Substitutions in a minibinder against ribonuclease 3

The target was ribonuclease 3 from Pseudomonadota.

Target sequence: MKILGQNIEWSRSALLDQALTHRSVGKKNNERLEFLGDSILSLVISNLLYQKYSNLTEGELSRLRSQLVKGKTLAEVARHYQLGPSIKLGQGEIKSGGVNKSSVLADAVEAIFGAVLLDQGYEVAKRFIEQVMTPWLDKVNPSVIKKDAKSQLQEMLQQQGLELPVYQLLEEIETDQMTQFKVLCHVQTLDLSIESKGSSIKKAEQSAANKMIEALELQ

Starting binder: MTPEELYKKFFKLLGKAAREGTEESFDELYKFYDENEELIKENFEYYIEHLDEFIKEFKKEENQ

Structure prediction before any mutation:
């Protein structure tokens, strides 16, 4: 059966059906497959980038990986292969935008990767992800990804004439093994707030900024 | 937990979930990830440096 432009000989065709079933339908849906798919996608893309770009720093590779696996990119993959009509949605989700929502499309792509991994194993899943994602890998210019998330968010908002983001430390969590910091990233004119954590305030702020960028790009 | 211990356990649990596909294997993976999500994301540089070792751990567990 052809999915995302590739032929897969499914041992358990129910896994593909589950991967294509949005959480709005019921309990048996794609959320667990999405999680598994997110993890294996990150593994496969990291491996490809490490081999292809031996001259990049780990920070640059991390930012490049994030660009390739983010919801916006995965939604583009889904649209390219016309995945939308194959996705099962609950009635309320259909009314709120359905398969036109980037998040719905991105989740389905990840869930398909998870289903292939579970049904066919690592080597088949690796090859499948490589074949699906190669057009996006080929378009990437490493020089574009040199900005950190806080700087990128600031420029994005400035270009739209919006207020700069405000960061607040919400909580410091100490355990015997480590300290975590919980921060809030807030954009007042959009009335949008996103929380994240990190092992330092700076790292928590970068994580929150990245989540904010993703949220703004999926709108 | 050290970056090595973190990623070895994460990839062992991921490989186990891929092999077994049971609710119990997913729940174990979810719990670990939920407890350690930010640390996993923050330690990407260590992950990249030792990527071959983590792929090996994943495949070893997947094939049990």
């Amino acid at each position: 059966m052809k999915i995302l432009g590739q032929n897969i000989e499914w041992s358990r065709s129910a896994l593909l059906d589950q991967a294509l079933t949005h959480r709005s339908v019921g309990k048996k849906n794609n959320e667990r497959l999405e999680f598994l798919g997110d993890s294996i996608l990150s593994l496969v893309i990291s491996n490809l980038l490490y081999q292809k770009y031996s001259n990049l720093t780990e920070g640059e590779l991390s930012r490049l990986r994030s660009q390739l696996v983010k919801g916006k990119t995965l939604a583009e993959v889904a649209r390219h292969y016309q995945l939308g009509p194959s996705i099962k949605l609950g009635q309320g989700e259909i009314k709120s935008g359905g398969v036109n929502k980037s998040s719905v499309l991105a989740d389905a792509v990840e869930a398909i990767f998870g289903a292939v991994l579970l049904d066919q194993g690592y080597e088949v899943a690796k090859r499948f992800i490589e074949q699906v994602m190669t057009p996006w890998l080929d378009k990437v210019n490493p020089s574009v990804i040199k900005k950190d998330a806080k700087s990128q968010l600031q420029e994005m908002l400035q270009q739209q004439g919006l207020e700069l983001p405000v960061y607040q430390l919400l909580e410091e969590i100490e355990t015997d093994q480590m300290t975590q910091f919980k921060v809030l990233c807030h954009v007042q004119t959009l009335d949008l707030s996103i929380e994240s954590k990190g092992s330092s305030i700076k790292k928590a702020e970068q994580s929150a900024a990245n989540k904010m960028i993703e949220a703004l790009e999926l709108q | 937990m050290t970056p090595e211990e973190l990623y070895k356990k994460f990839f062992k649990l991921l490989g186990k979930a891929a092999r077994e596909g049971t609710e119990e294997s997913f729940d174990e993976l979810y719990k670990f990830y939920d407890e350690n999500e930010e640390l996993i994301k923050e330690n990407f540089e260590y992950y990249i440096e030792h990527l071959d070792e983590f792929i090996k751990e994943f495949k070893k567990e997947e094939n049990q």

Nothing was measured in a lab: the structures were predicted, and each effect was judged from a computed score.

1. The mutant with binder substitutions E23I, Y33F and E42D scored below the starting design, which remained the template. In the template, E23 formed a salt bridge with target R32, Y33 lay against target F35, and E42 hydrogen-bonded to target S199. The mutant could not be placed reliably on the target. Isoleucine cannot form a salt bridge and the shorter aspartate may not have reached S199, but the individual effects were not separated.

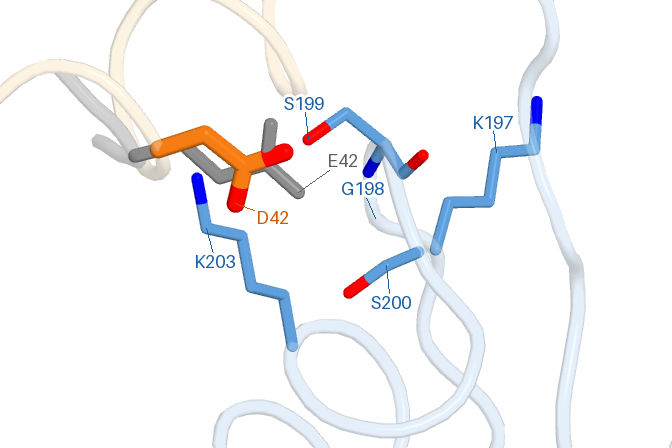
E42D overlaid on the template's pose near target G198, S199 and K203, with the old side chain gray, the new one orange and target residues blue. Each close-up shows one of several predicted models, with close polar atoms joined by dashes; the text counts only contacts that most of the models share.

2. With E42K and F44K, the modelled interaction got weaker. Binder F44, on helix 2, had nestled among target S46, L61, S62 and R65, while E42 had touched target K203. No dependable arrangement emerged for the mutant, but each lysine would have brought a positive charge near a positive target residue, making repulsion plausible.

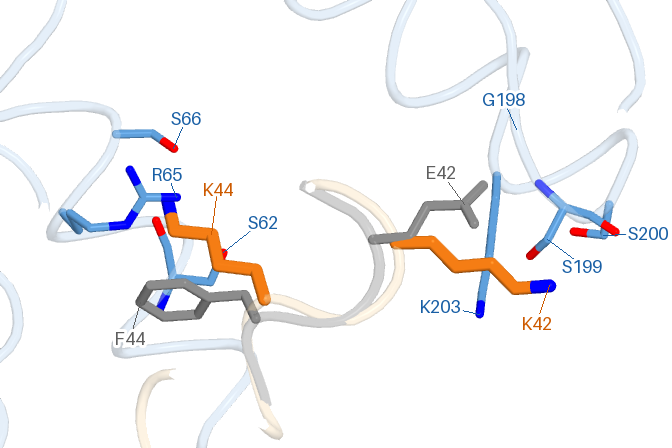
F44K and E42K superimposed on the template's pose, with target S62, R65, S199 and K203.

3. The F26L and K59Q mutant was predicted to bind more tightly and became the template. Binder L26 touched target R32 and L36, as the phenylalanine had. Binder Q59 stayed against target Y122 and replaced the salt bridge to target E123 with a hydrogen bond. Elsewhere, binder L14, F44 and F58 lost contact with target L36, S46 and L117, respectively, so the contacts did not readily explain the gain.

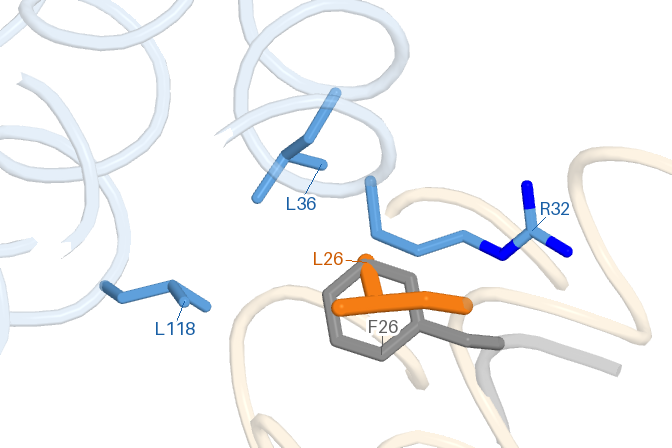
F26L beside target R32, L36 and L118.

4. Combining F44H, Y47F and L51N gave a mutant far inferior by the score. These helix 2 positions had covered adjoining parts of the target: F44 met L61, S62 and R65, Y47 met S46, and L51 met N47. The new contacts were uncertain. Histidine and asparagine made this face more polar, which may have spoiled its packing, though the lost tyrosine hydroxyl could also have mattered.

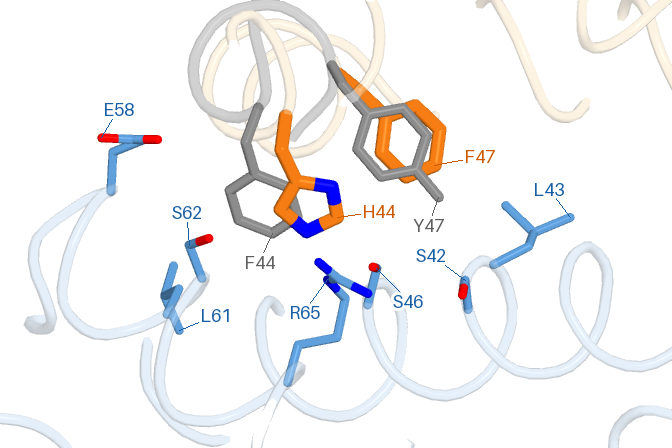
F44H and Y47F laid over the template's pose, with target L43, S46, L61, S62 and R65.

5. Reverting a single position with L26F weakened the modelled interaction. The ring kept the contacts with target R32 and L36 and added target L118, while binder L14 and F58 regained their contacts with target L36 and L117. More contact was therefore no guarantee of a better prediction. This mutant isolated a preference for leucine, perhaps because it fitted more easily than a rigid ring, and L26 was kept.

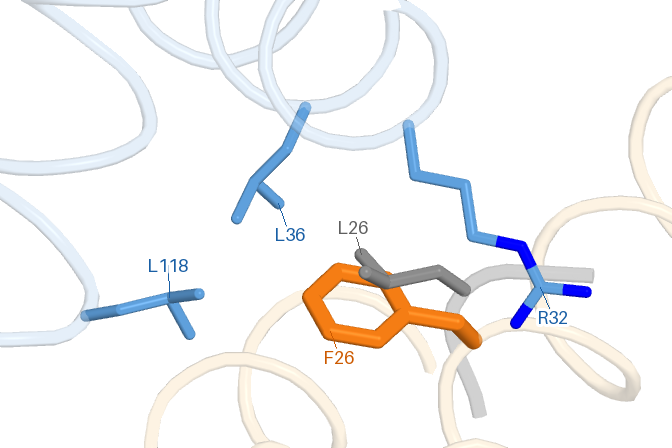
L26F with target R32, L36 and L118.

6. I48E alone was predicted to bind more weakly. Binder I48 had rested on target S46 and Y50, whereas the glutamate formed a salt bridge with target R65 and the binder sat differently. The new charge pair apparently did not make up for the loss of nonpolar packing against the tyrosine.

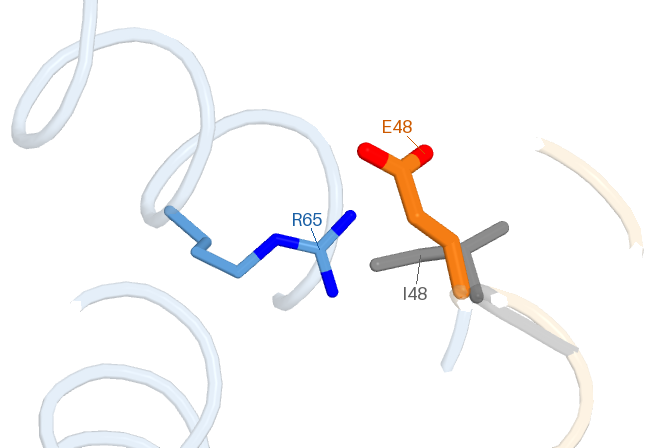
I48E and target R65, with the old binder superimposed on the new pose.

7. Pairing E42K with I48E put the mutant far below the template in score. Binder E42 had hydrogen-bonded to both the side chain and backbone of target S199, and I48 had met target S46 and Y50. The mutant had no well-defined placement. Because the drop exceeded that for I48E alone, E42K probably did harm of its own, consistent with a lysine side chain being unable to accept hydrogen bonds.

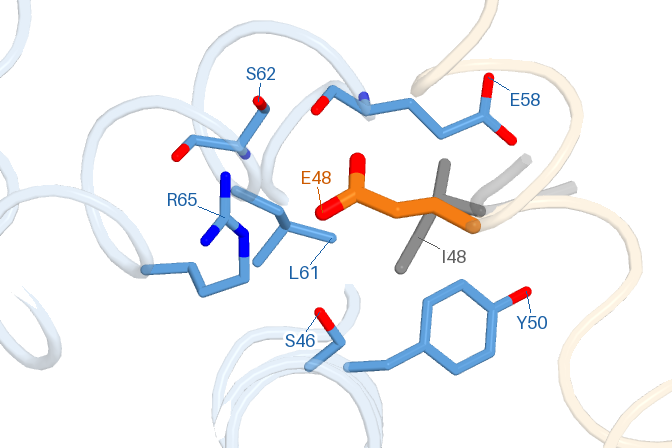
I48E among target S46, Y50, E58, L61 and R65.

8. The modelled interaction got much weaker with L51I and F58L. Binder L51 had touched target N47, and F58, near the end of helix 2, had leaned on target I40 and Y122. The mutant's position was too uncertain to read contacts from. Leucine may have underfilled the space left by the ring, or the β-branched isoleucine may have fitted poorly at 51.

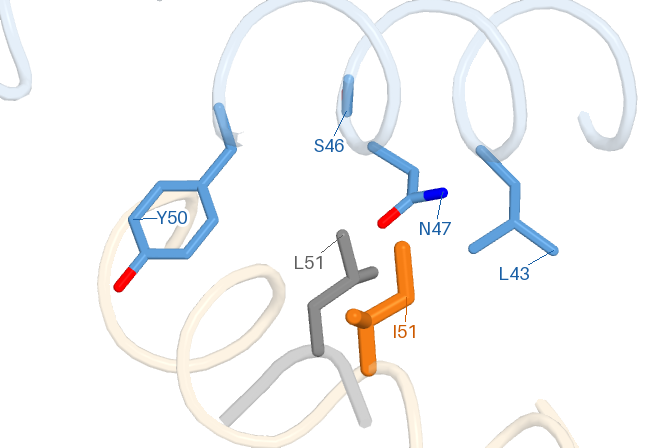
L51I near target L43, S46, N47 and Y50.

9. D27N together with E42D was inferior by the score. Binder D27 had formed a salt bridge with target R32, and E42 had reached the target loop at S199. Although both substitutions were conservative, the mutant lacked a reliable pose. Either the missing charge at 27 or the shorter reach at 42 could have been responsible.

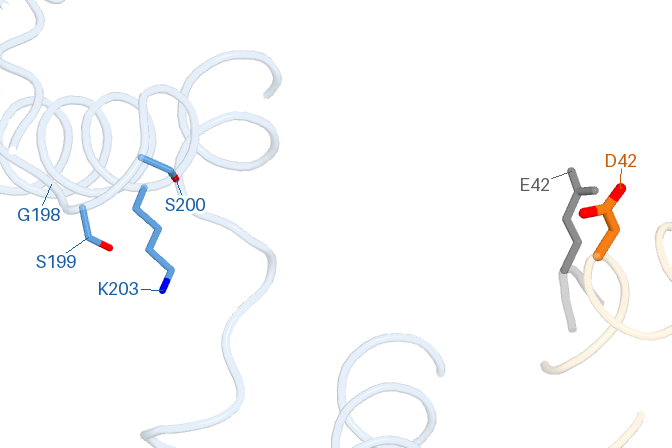
E42D next to target G198, S199, S200 and K203.

10. The mutant carrying A18L, F44I and L51I was predicted to bind much more weakly. Binder A18, on helix 1, had sat against target L117, F44 against target L61, S62 and R65, and L51 against target N47. All three stayed hydrophobic, yet no convincing complex was predicted. This suggested that size or shape mattered at one or more of these sites.

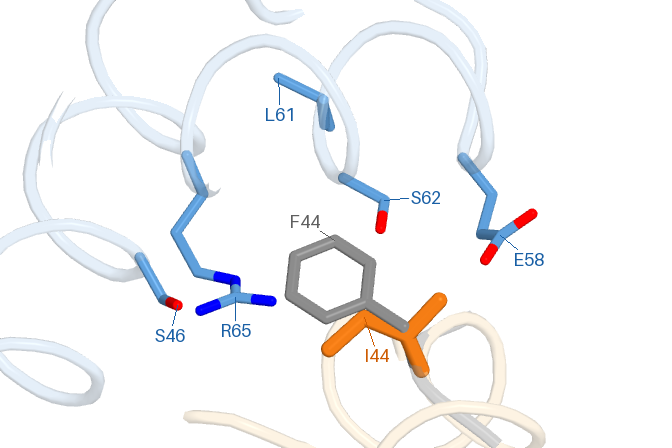
F44I overlaid on the template's pose, with target S46, E58, L61, S62 and R65.

11. F44D with Q59H scored below the template. Binder F44 had lain beside target L61 and R65, and Q59 had contacted target Y122 and E123. Aspartate might in principle have paired with R65, but the prediction settled on no clear placement. Loss of the aromatic surface was a plausible cause, though the histidine could have contributed.

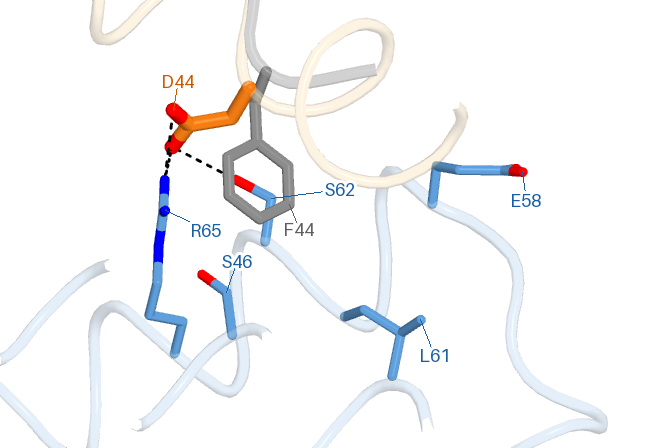
F44D among target E58, L61, S62 and R65.

12. With Y30K alone, the modelled interaction got stronger, and the substitution entered the template. Binder K30, on helix 2, lay against target F35 just as the tyrosine had. Lysine can rest its hydrocarbon stem on a ring while leaving its charge in water, which may have suited this site, but the unchanged contact did not explain the gain.

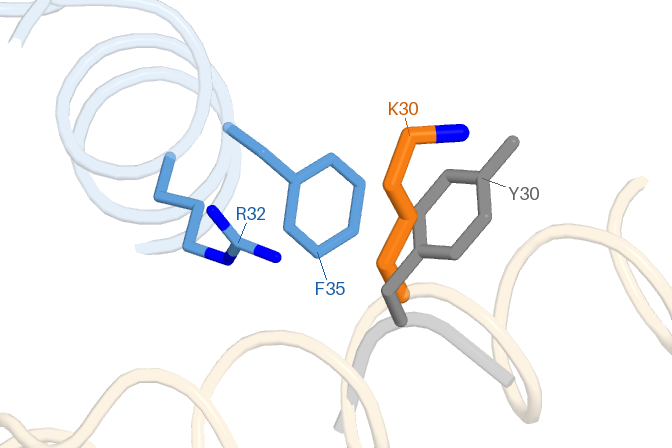
Y30K beside target R32 and F35.

13. L26D, L29F and F44L together were far inferior by the score. Binder L26 had touched target R32 and L36, L29 had touched target F35, and F44 had met target E58, L61, S62 and R65. Where the mutant sat was unresolved. A charge next to L36, crowding at F35 and the missing ring at binder position 44 were all possible causes.

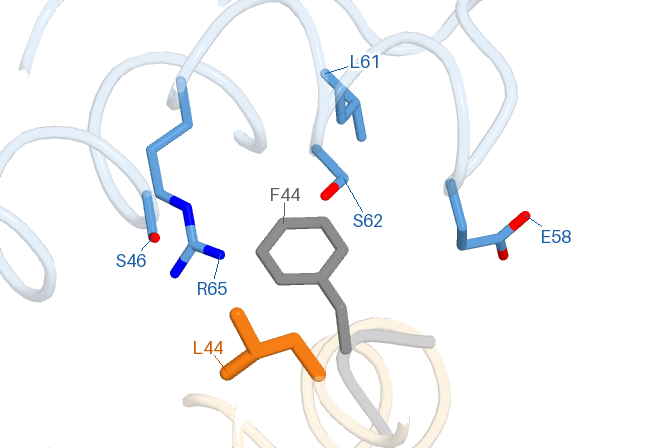
F44L laid over the template's pose, with target E58, L61, S62 and R65.

14. The F10Y, I48L and F54L mutant scored above the template and replaced it. On helix 1, binder F10 had only grazed target S39, whereas Y10 hydrogen-bonded to it. Binder L48 kept the contact with target Y50 and exchanged target S46 for E58 and L61. Position 54 made no consistent target contact before or after. The hydrogen bond and the repacking were both plausible contributors, but no substitution was tested alone.

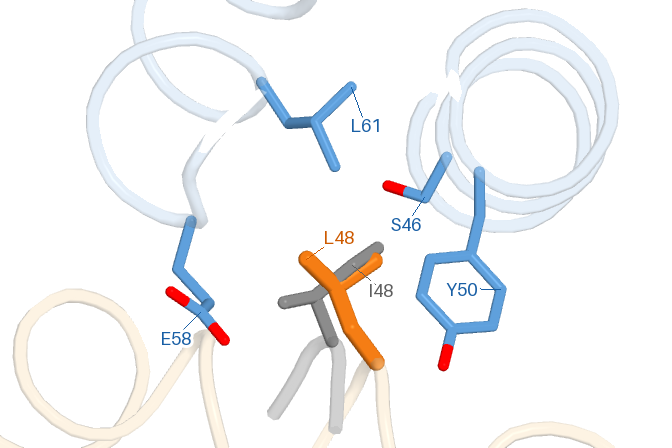
I48L with target S46, Y50, E58 and L61.

15. L29A and E62Q made the modelled interaction much weaker. Binder A29 still touched target F35, and Q62 kept the hydrogen bond to the backbone of target Y122 while adding one to that of L117. Binder L14 also gained contact with target F35 and S39, and binder Y47 with target L43. These contacts did not account for the drop, although alanine's smaller surface or the lost charge at 62 may have mattered.

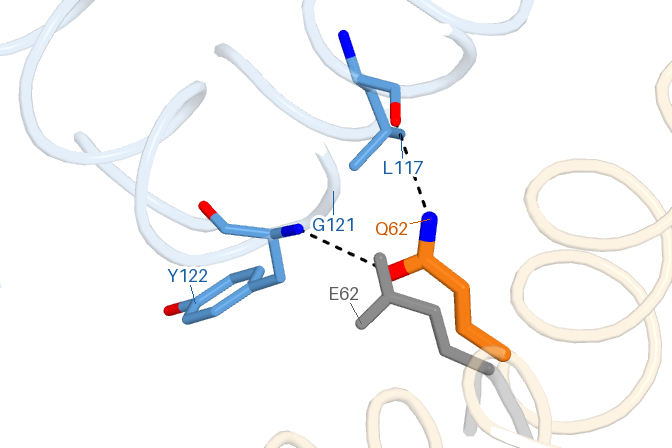
E62Q near target L117, G121 and Y122.

16. Y33F combined with E38D scored far below the template. Binder F33 stayed on target F35. Binder D38 kept the contact with target K197, adding hydrogen bonds to its backbone and to target S196, plus a salt bridge with target K211. Binder L51 and I55 picked up target Y50 and N47, respectively. The added contacts left the large loss unexplained, and it could not be assigned to either substitution.

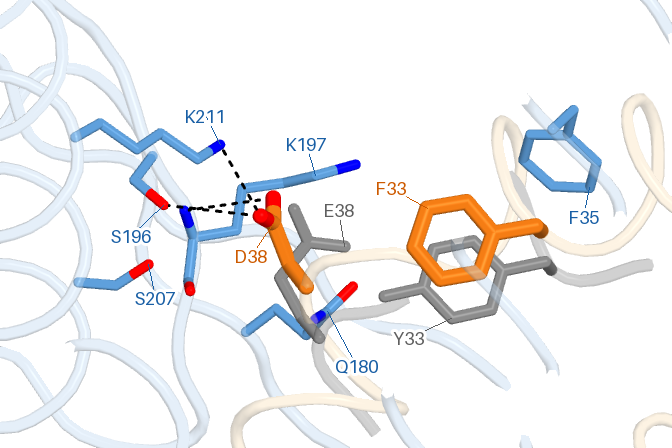
E38D and Y33F with target F35, S196, K197 and K211.

The best design was mutant 14, which carried F10Y, F26L, Y30K, I48L, F54L and K59Q. It scored far above the starting binder, and its interface was predicted with confidence.

Final binder: MTPEELYKKYFKLLGKAAREGTEESLDELKKFYDENEELIKENFEYYLEHLDELIKEFQKEENQ

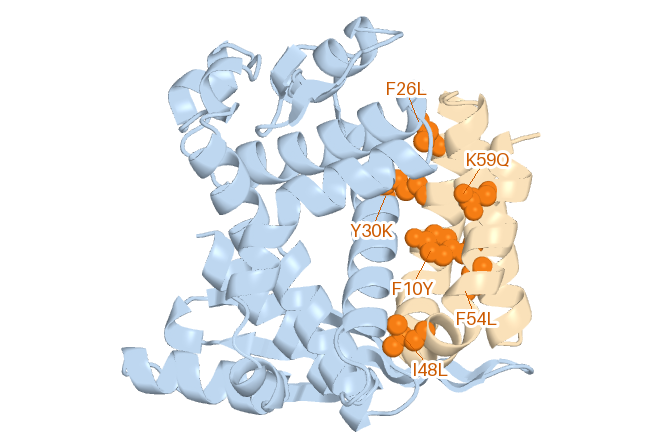
The whole final complex, with the target pale blue, the binder pale orange and side chains that differ from the start as orange spheres.

The predictions favored a binder that met this target mainly through helix 2. Its packing came from L26 on target R32 and L36; L29, K30 and Y33 around target F35; F44 and L48 near target L61; L51 on target N47; and I55 and F58 on target Y122. Its polar contacts came from acidic E23 and D27 at target R32, E42 at target S199, Q59 at target E123 and E62 at the backbone of target Y122. Helix 1 added Y10, F11 and A18 at target S39, L43 and L117, respectively.

Single substitutions favored leucine over phenylalanine at binder position 26, lysine over tyrosine at 30, and a nonpolar side chain over glutamate at 48. Every mutant that replaced E42, F44 or L51 scored lower, always alongside other substitutions, so a long acid, an aromatic ring and a leucine were the safest choices there. On similarly combined evidence, the predictions argued against resizing L29, removing the Y33 hydroxyl or neutralizing the acids facing target R32. They also gave no consistent reward for simply adding contacts.